The target is Gar1, an H/ACA RNA-protein complex protein from a Nitrososphaeria archaeon: MGAEHAGEILKREELEPLGELFRLLPRTGVLRGNKMPELGEEVYTKDGRSIGYVSDVFGPINGFYIVVRLTSELQELERGSILYRKAGRGQPDPRTPA

The starting binder is an antibody Fv: VH: EVQLVESGGGLVQPGRSLTLSCGASGFTFSSDPMHWVRQAPGKGLEWVSGIDQDGSTTGYADSVKGRFIISRDNAKNSLYLHMRSLTAEDTALYYCAKLRAYDIEKPDDTDYWGQGTLVTVSS VL: QSVLTQPPSVSAAPGQKVAISCSGSTSNIGDMLVSWYQQFPGTAPKLLLYDDDKRASGIPDRFSGSKSGTSATLGITGLQTGDEAVYFCSTIDARLRAQLFGGGTKLTVL

Folding the sequences together gives this model.
């Protein structure tokens, strides 16, 4: 039994990049967006720890920004850090268009 | 060689509709968000609309919301702009563009622009 | 919120330098990243600078960008007659949730 915490610690293969930390404010991180997220979506560090959730998205498709409400204390986050989402496993529509 | 070729422009009367098309080649069209940007004669650039890679997210300038619809067909490498309720203020050269997009894994410092298709709205 | 404001024209002699300003607000230039475009007559715009001060591929280092507060500046040194063009700034406005372009500045090299 490893020292893993229950719940929100994801393995590296379960993570995909969400965005790059562009601006760090009190209890808020603003990311340059890589992939369009959903509001409320959980955000993770590279170590698989949940750090907050998506609270807003703004800007055009080619240059959008993701606002993350930070729910744990900021430790070792710096501008340029990559934050992650849970790797997507979209459920295929059983009826694929022809 | 990358090419973006717009078509469908022309002279139309106010209140009418028009559909612009853009054919893409020389890059993986389905991997990039696409945009329409317009330029009125002798004026500056105005972003009109954008659409993400699979068409699920779209955006519009306030000046065209509710009147214009952007769409794409990745199987045909084609981008569209369906314009309704046209007014003289919509008179412009319309560019199809792939604008530089931020990408963590593949740095992108490149735009692709077509030559534009002219829309003239006049009574 | 106000549109990005650029002077309508600037001019300078070959070999000299020029600065083209772009004024905005906190919600765009102040908080977001600025791009610059070059447009020759009869052609599509060309990306010149992005992320405030990074040059696009193939752009010589005599083109530079800077930003202070809510104002951005495109600098061009060693002016050549081939630099005659219209230059546009661009950025995202966080409040309007829109991409903005400035009105453009026509550079004349005399």
């Amino acid at each position: 039994m490893g020292a893993e915490h229950a719940g929100e610690i994801l393995k590296r293969e379960e993570l995909e990049p969400l965005g790059e930390l562009f601006r760090l404010l009190p209890r808020t991180g603003v990311l340059r967006g890589n992939k369009m997220p959903e509001l409320g979506e959980e955000v993770y560090t590279k170590d698989g720890r949940s750090i907050g959730y998506v609270s807003d998205v703004f800007g055009p498709i080619n240059g959008f920004y993701i606002v993350v409400r930070l729910t744990s204390e900021l430790q070792e986050l710096e501008r340029g850090s990559i934050l992650y989402r849970k790797a997507g496993r979209g459920q295929p529509d059983p009826r694929t268009p022809a | 060689e990358v090419q973006l070729v717009e078509s469908g422009g022309g002279l139309v009367q106010p209140g009418r509709s028009l559909t612009l098309s853009c054919g893409a080649s020389g890059f993986t069209f389905s991997s990039d968000p696409m945009h329409w940007v317009r330029q009125a004669p002798g004026k500056g650039l105005e972003w009109v609309s954008g659409i993400d890679q699979d068409g699920s997210t779209t955006g519009y300038a306030d000046s065209v919301k509710g009147r214009f619809i952007i769409s794409r067909d990745n199987a045909k490498n084609s981008l569209y702009l369906h314009m309704r309720s046209l007014t003289a203020e919509d008179t412009a050269l319309y560019y199809c563009a792939k604008l530089r997009a931020y990408d963590i894994e593949k740095p992108d410092d490149t735009d692709y622009w077509g030559q534009g298709t002219l829309v003239t709205v006049s009574s | 919120q106000s549109v990005l404001t650029q002077p309508p024209s600037v001019s300078a002699a070959p070999g000299q330098k020029v600065a083209i300003s772009c004024s905005g607000s906190t919600s765009n230039i102040g908080d977001m990243l600025v791009s610059w475009y070059q447009q020759f007559p009869g052609t599509a715009p060309k990306l010149l600078l992005y992320d405030d001060d990074k040059r696009a591929s193939g752009i010589p280092d005599r083109f530079s960008g800077s930003k202070s507060g809510t104002s951005a500046t495109l600098g061009i040194t060693g002016l050549q007659t081939g630099d005659e063009a219209v230059y546009f700034c661009s950025t995202i406005d966080a409040r309007l949730r829109a991409q903005l372009f400035g009105g453009g500045t026509k550079l004349t090299v005399l």

The site combines strands of Gar1 with a loop running from G59 to G63. It offers hydrophobic surface (F22, F58, P60, I61, F64, Y65, I82) alongside charged residues (E20, R23, R32, D56). Target residues carry no prefix, while H: and L: mark the binder's heavy and light chains, each numbered sequentially. All structures and changes in binding here come from computation, not experiment.

## Candidate 1: similar side chains

What do H:D52N, H:T57S and H:I104L do together? The first two original residues rest against I61, while H:I104 touches G19, N34 and I82.

Computed binding goes down sharply. No reliable pose emerges, so contacts cannot tell us which substitution is responsible.

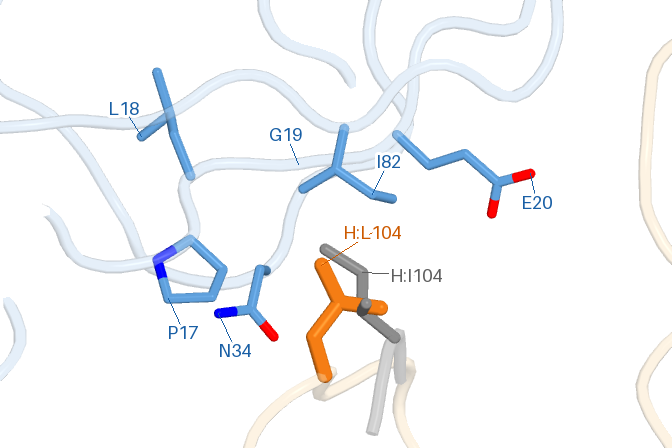
H:I104L is shown near G19, N34 and I82, with the old side chain gray, the new one orange and target residues blue. The close-ups each come from a single predicted structure, whose polar contacts are dashed; the text counts only contacts that most of the models share.

## Candidate 2: polar groups near I61

How about H:P33D with H:G50H? The proline lies against I61, which the glycine only grazes.

The pair underperforms in silico and yields no dependable pose. Polar groups may be poor neighbors for hydrophobic I61.

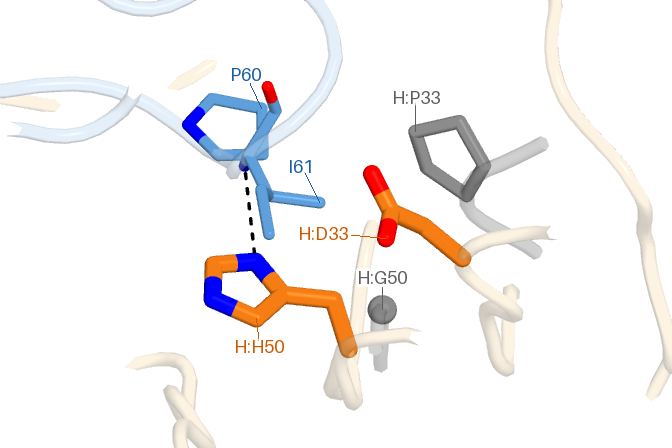
H:G50H and H:P33D appear with P60 and I61.

## Candidate 3: leucine opposite D56

What follows from H:I51M, H:D103H and L:R97L? The heavy-chain residues skim I61 and N34, respectively, while L:R97 forms a salt bridge with D56 and leans on F58.

Computed binding goes down, and the pose is uncertain. Leucine cannot form that salt bridge, which is one plausible cause.

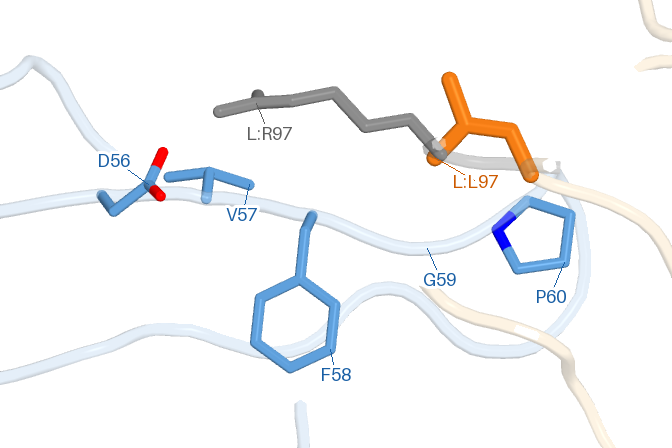
L:R97L is shown with D56, V57 and F58.

## Candidate 4: two added charges

What happens with H:S31K, L:I92V and L:A94E? H:S31 has no stable contact, L:I92 touches P60, G63 and Y65, and L:A94 touches F58.

This candidate outperforms the start by a wide margin in silico and becomes the current lead. L:E94 keeps F58 and gains a salt bridge with R23, L:V92 sits against F58 and P60, and H:K31 brushes R95. The new charge pair is an appealing explanation, though it is not tested alone.

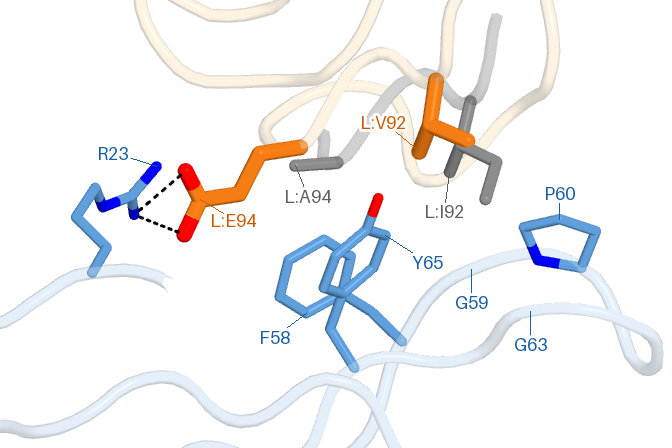
L:I92V and L:A94E appear with R23, F58, P60 and Y65.

## Candidate 5: a ring and a methyl

How do H:P33F and L:D31A fare? In the current lead, H:P33 touches I61 and N62, while L:D31 engages R23 through packing, a salt bridge and a backbone hydrogen bond.

They underperform in silico. Phenylalanine reaches the same partners as proline, and alanine keeps only the backbone bond. In this pose, the pair seems to give up contact with R23 for nothing in return.

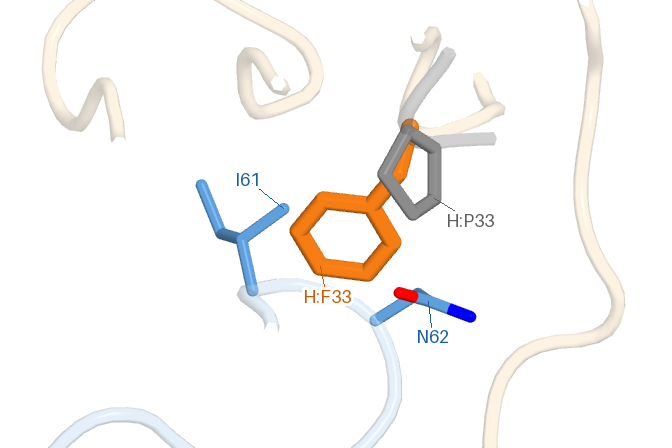
H:P33F is shown beside I61 and N62.

## Candidate 6: tyrosine in, tyrosine out

What about H:K31Y and H:Y102D? The lysine hardly reaches R95, whereas H:Y102 hydrogen-bonds to E20, lies against R32 and G33, and bonds backbone to backbone with N62.

Computed binding drops steeply, leaving no trustworthy pose. Trading an aromatic ring for a negative charge near E20 is the likelier cause.

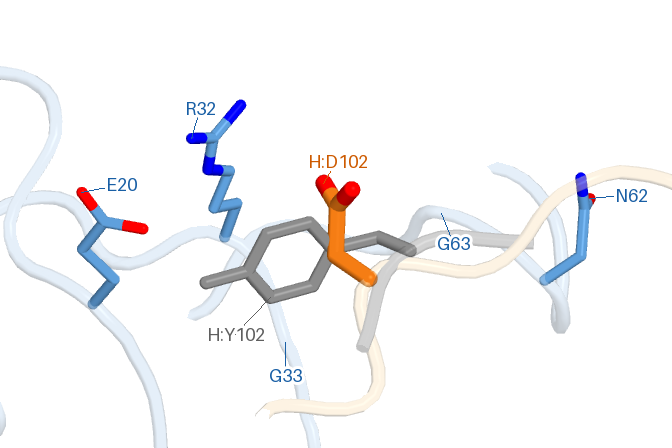
H:Y102D appears with E20, R32, G33 and N62.

## Candidate 7: methionine near I82

What if H:I104M joins H:P33F and L:D31A, at the positions facing I61, N62 and R23? H:I104 touches G19, N34 and I82, and its backbone hydrogen-bonds to N34.

The trio underperforms the current lead badly in silico, more than the pair did. The pair's contacts repeat, while methionine touches P17, G19 and I82 but loses N34. The extra cost points to H:I104M, perhaps because this patch suits isoleucine's stiffer, beta-branched shape.

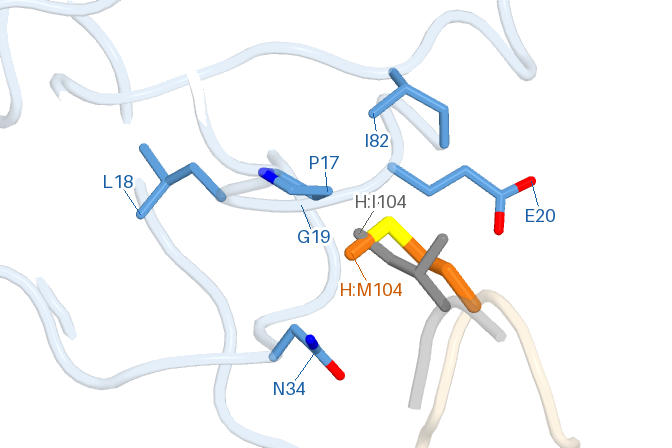
H:I104M is shown with P17, G19, N34 and I82.

## Candidate 8: two charges removed

Where do H:T57N, H:R100Y and L:E94A take the design? H:T57 grazes I61, H:R100 sits near like-charged R32 and bonds to N62 through its backbone, and L:E94 contacts R23 and F58.

Computed binding goes far down. H:N57 reaches M36 and H:Y100 keeps the backbone bond, but position L:94 loses its salt bridge, and H:Y102 and H:I104 lose backbone bonds. These losses probably outweigh any relief from charge repulsion.

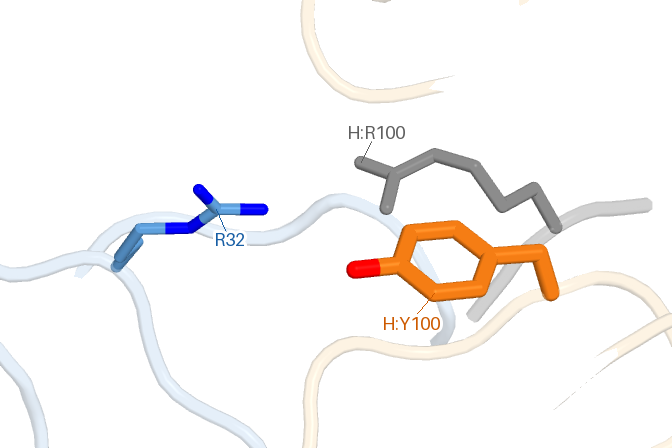
H:R100Y appears beside R32.

## Candidate 9: two aromatics

What do H:P33F and H:R100Y do as a pair? The proline touches I61 and N62, and the arginine lies near R32, its backbone bonded to N62.

Computed binding goes up, making this the current lead. The pose shifts: H:F33 now nestles among N34, P60, G63 and F64, H:H35 engages I61, and H:D52 meets F64. H:Y100 only brushes R32 and N62, and H:Y102 loses its bond to E20.

Both substitutions have appeared in losing candidates, so context seems to matter. Removing the positive charge near R32 may permit a pose in which the phenylalanine finds more surface.

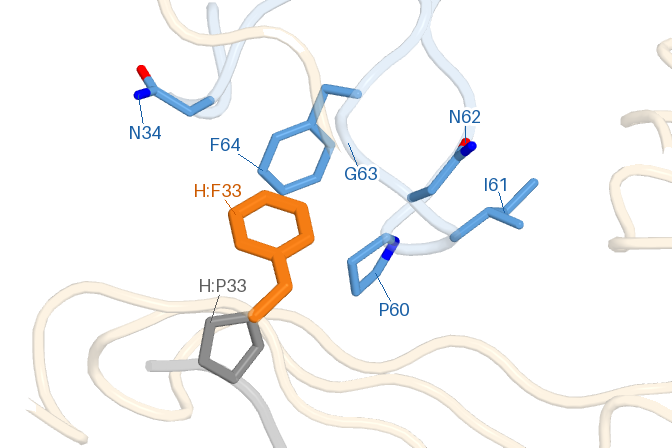
H:P33F is shown with N34 and the stretch from P60 to F64.

## Candidate 10: a charge reversal

How does the design respond to H:F33V, L:M32H and L:R97E? H:F33 occupies its new niche, L:M32 touches F22, F58 and Y65, and L:R97 engages D56, F58 and the backbone of V57.

It underperforms heavily in silico, with no clear pose. Glutamate would probably repel D56, although the smaller valine or more polar histidine could also contribute.

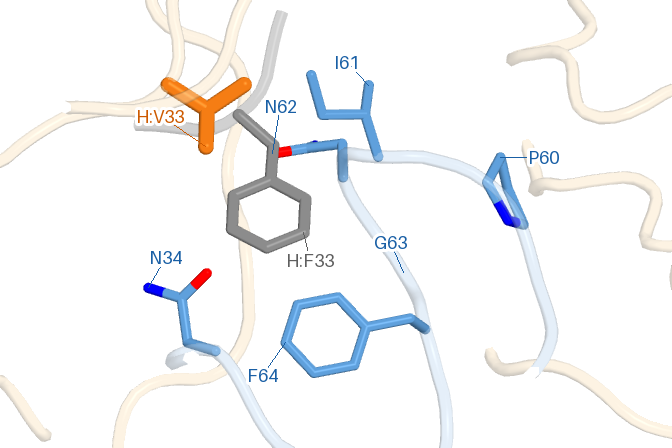
H:F33V appears with N34, P60, G63 and F64.

## Candidate 11: two glycines

What comes of H:L99G and L:D31G? The leucine skims N62, and the aspartate pairs with R23.

Computed binding falls a long way. In a shifted pose, H:G99 bonds backbone to backbone with I61, L:G31 scarcely reaches F22 and R23, and H:F33 trades N34, P60 and G63 for M36. Glycine's flexibility may unsettle the binder's loops.

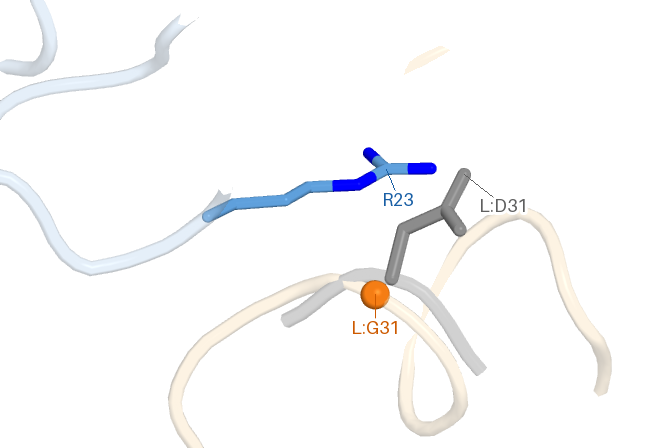
L:D31G is shown beside R23.

## Candidate 12: glancing contacts

What is the effect of H:Y100L and L:A98V? The tyrosine lightly touches R32 and N62, as the alanine does I61.

In silico, the pair underperforms markedly. Leucine still grazes N62, valine grazes I61, and L:K54 ends up near like-charged R32. These modest changes do not readily explain so large a loss.

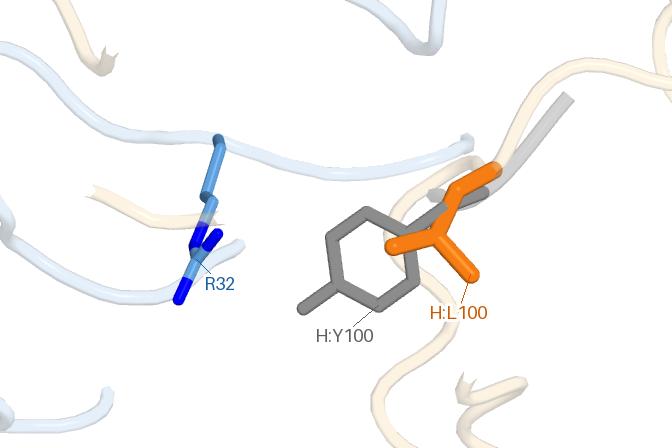
H:Y100L appears with R32.

## Candidate 13: relocating aromatics

How about H:F33S, H:T57Y and L:R97F? Both heavy-chain residues lie against P60 and F64, and L:R97 holds D56, V57 and F58.

Computed binding goes down substantially. The pose moves, leaving serine just within reach of I61, tyrosine on M36 and phenylalanine on F58 alone. Losing both the H:F33 packing and the D56 salt bridge is the likely reason.

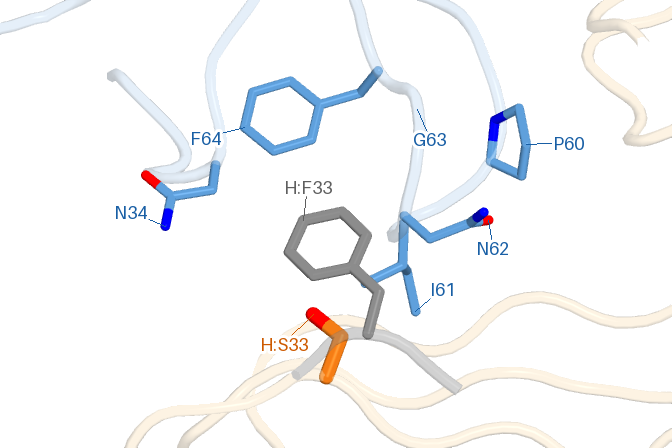
H:F33S is shown with N34, P60, I61 and F64.

## Candidate 14: relocating an arginine

What do L:L33R and L:R97Y bring? The leucine rests on F22, while the arginine pairs with D56 and contacts V57 and F58.

This candidate greatly underperforms in silico, and its pose cannot be placed reliably. Tyrosine lacks the charge to complement D56, and the new arginine may sit poorly beside hydrophobic F22.

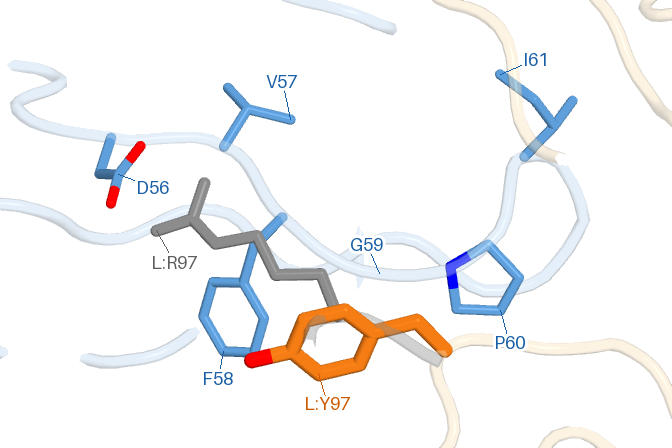
L:R97Y appears with D56, V57 and F58.

## Candidate 15: two nonpolar replacements

What happens with L:D31A and L:Q99M? The aspartate holds R23 by side chain and backbone, and the glutamine touches I61.

The pair outperforms the current lead in silico and replaces it. L:M99 covers I61 and N62, while L:A31 keeps only its backbone bond to R23. Elsewhere, H:Y102 gains a backbone bond to N34, H:I104 reaches G19, and H:H35 loses its bond to I61. Methionine may suit hydrophobic I61 better than glutamine, but neither substitution is isolated.

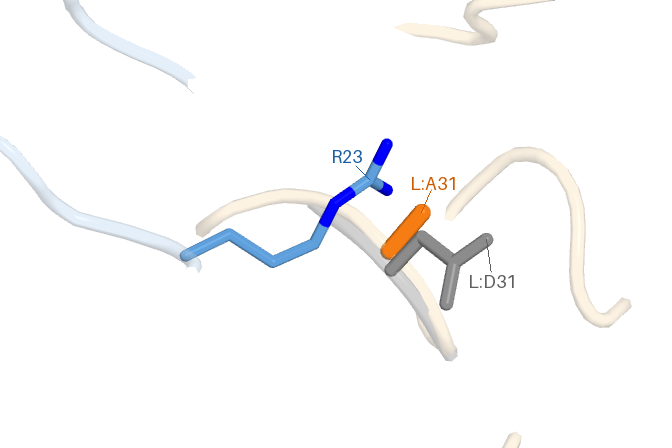
L:D31A is shown next to R23.

## Candidate 16: lysine by the loop

How do H:F33K, H:D52G and H:T58L fare? H:F33 contacts N34, P60, G63 and F64, H:D52 touches F64, and H:T58 skims G59 and P60.

Computed binding goes sharply down. The pose shifts, with lysine on I61, leucine on P60 and I61, and glycine lacking a steady partner. Dismantling the packing around F64 probably contributes.

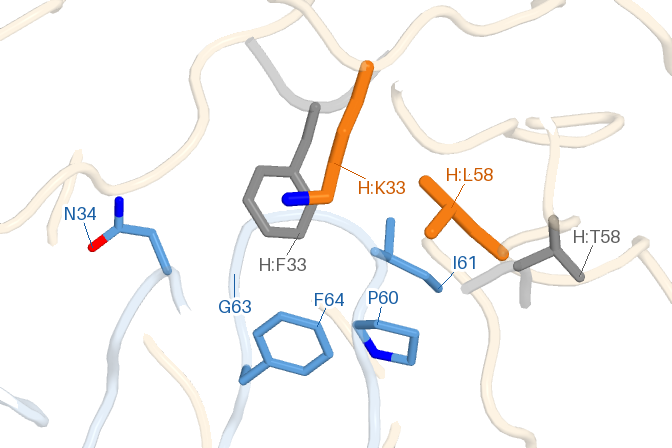
H:F33K and H:T58L appear with N34, P60, I61 and F64.

## What Gar1 wants from a binder

Candidate 15 is the best overall, far outperforming the start in silico. It carries H:S31K, H:P33F, H:R100Y, L:D31A, L:I92V, L:A94E and L:Q99M: VH: EVQLVESGGGLVQPGRSLTLSCGASGFTFSKDFMHWVRQAPGKGLEWVSGIDQDGSTTGYADSVKGRFIISRDNAKNSLYLHMRSLTAEDTALYYCAKLYAYDIEKPDDTDYWGQGTLVTVSS VL: QSVLTQPPSVSAAPGQKVAISCSGSTSNIGAMLVSWYQQFPGTAPKLLLYDDDKRASGIPDRFSGSKSGTSATLGITGLQTGDEAVYFCSTVDERLRAMLFGGGTKLTVL

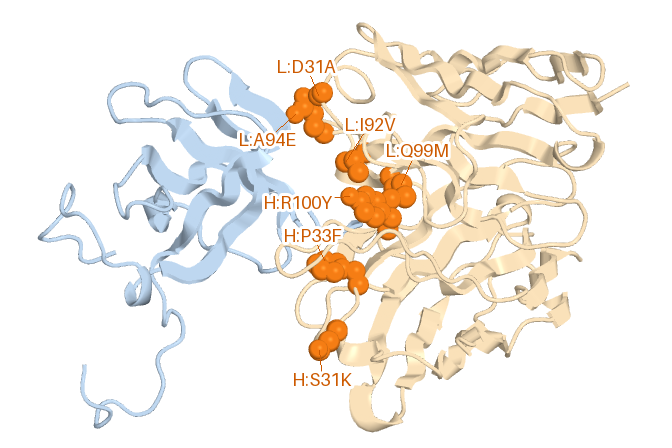
The whole final complex shows Gar1 in pale blue and the binder in pale orange, with substituted side chains as orange spheres.

The predictions favor a largely nonpolar grip around the target loop. In the confidently modelled final interface, aromatic H:F33 meets P60 and F64, while H:H35, H:W47, L:V92 and L:M99 surround I61. Nearby, L:M32 and L:L33 cover F22, H:Y102 lies across E20 and R32, and beta-branched H:I104 sits by I82.

They also favor complementary charges: L:R97 with D56, L:E94 with R23, and L:D51 with R32, though that position is never varied. Neutral H:Y100 hydrogen-bonds to R32 in the final model, where a backbone bond appears sufficient at L:31.

The computed results argue against replacing L:R97, H:Y102 or H:I104, giving up the rings at H:33 and H:100 once both are present, or introducing glycine into the contact loops. Because the substitutions come in groups, these preferences are inferences, and their value can change with the neighbors and the pose.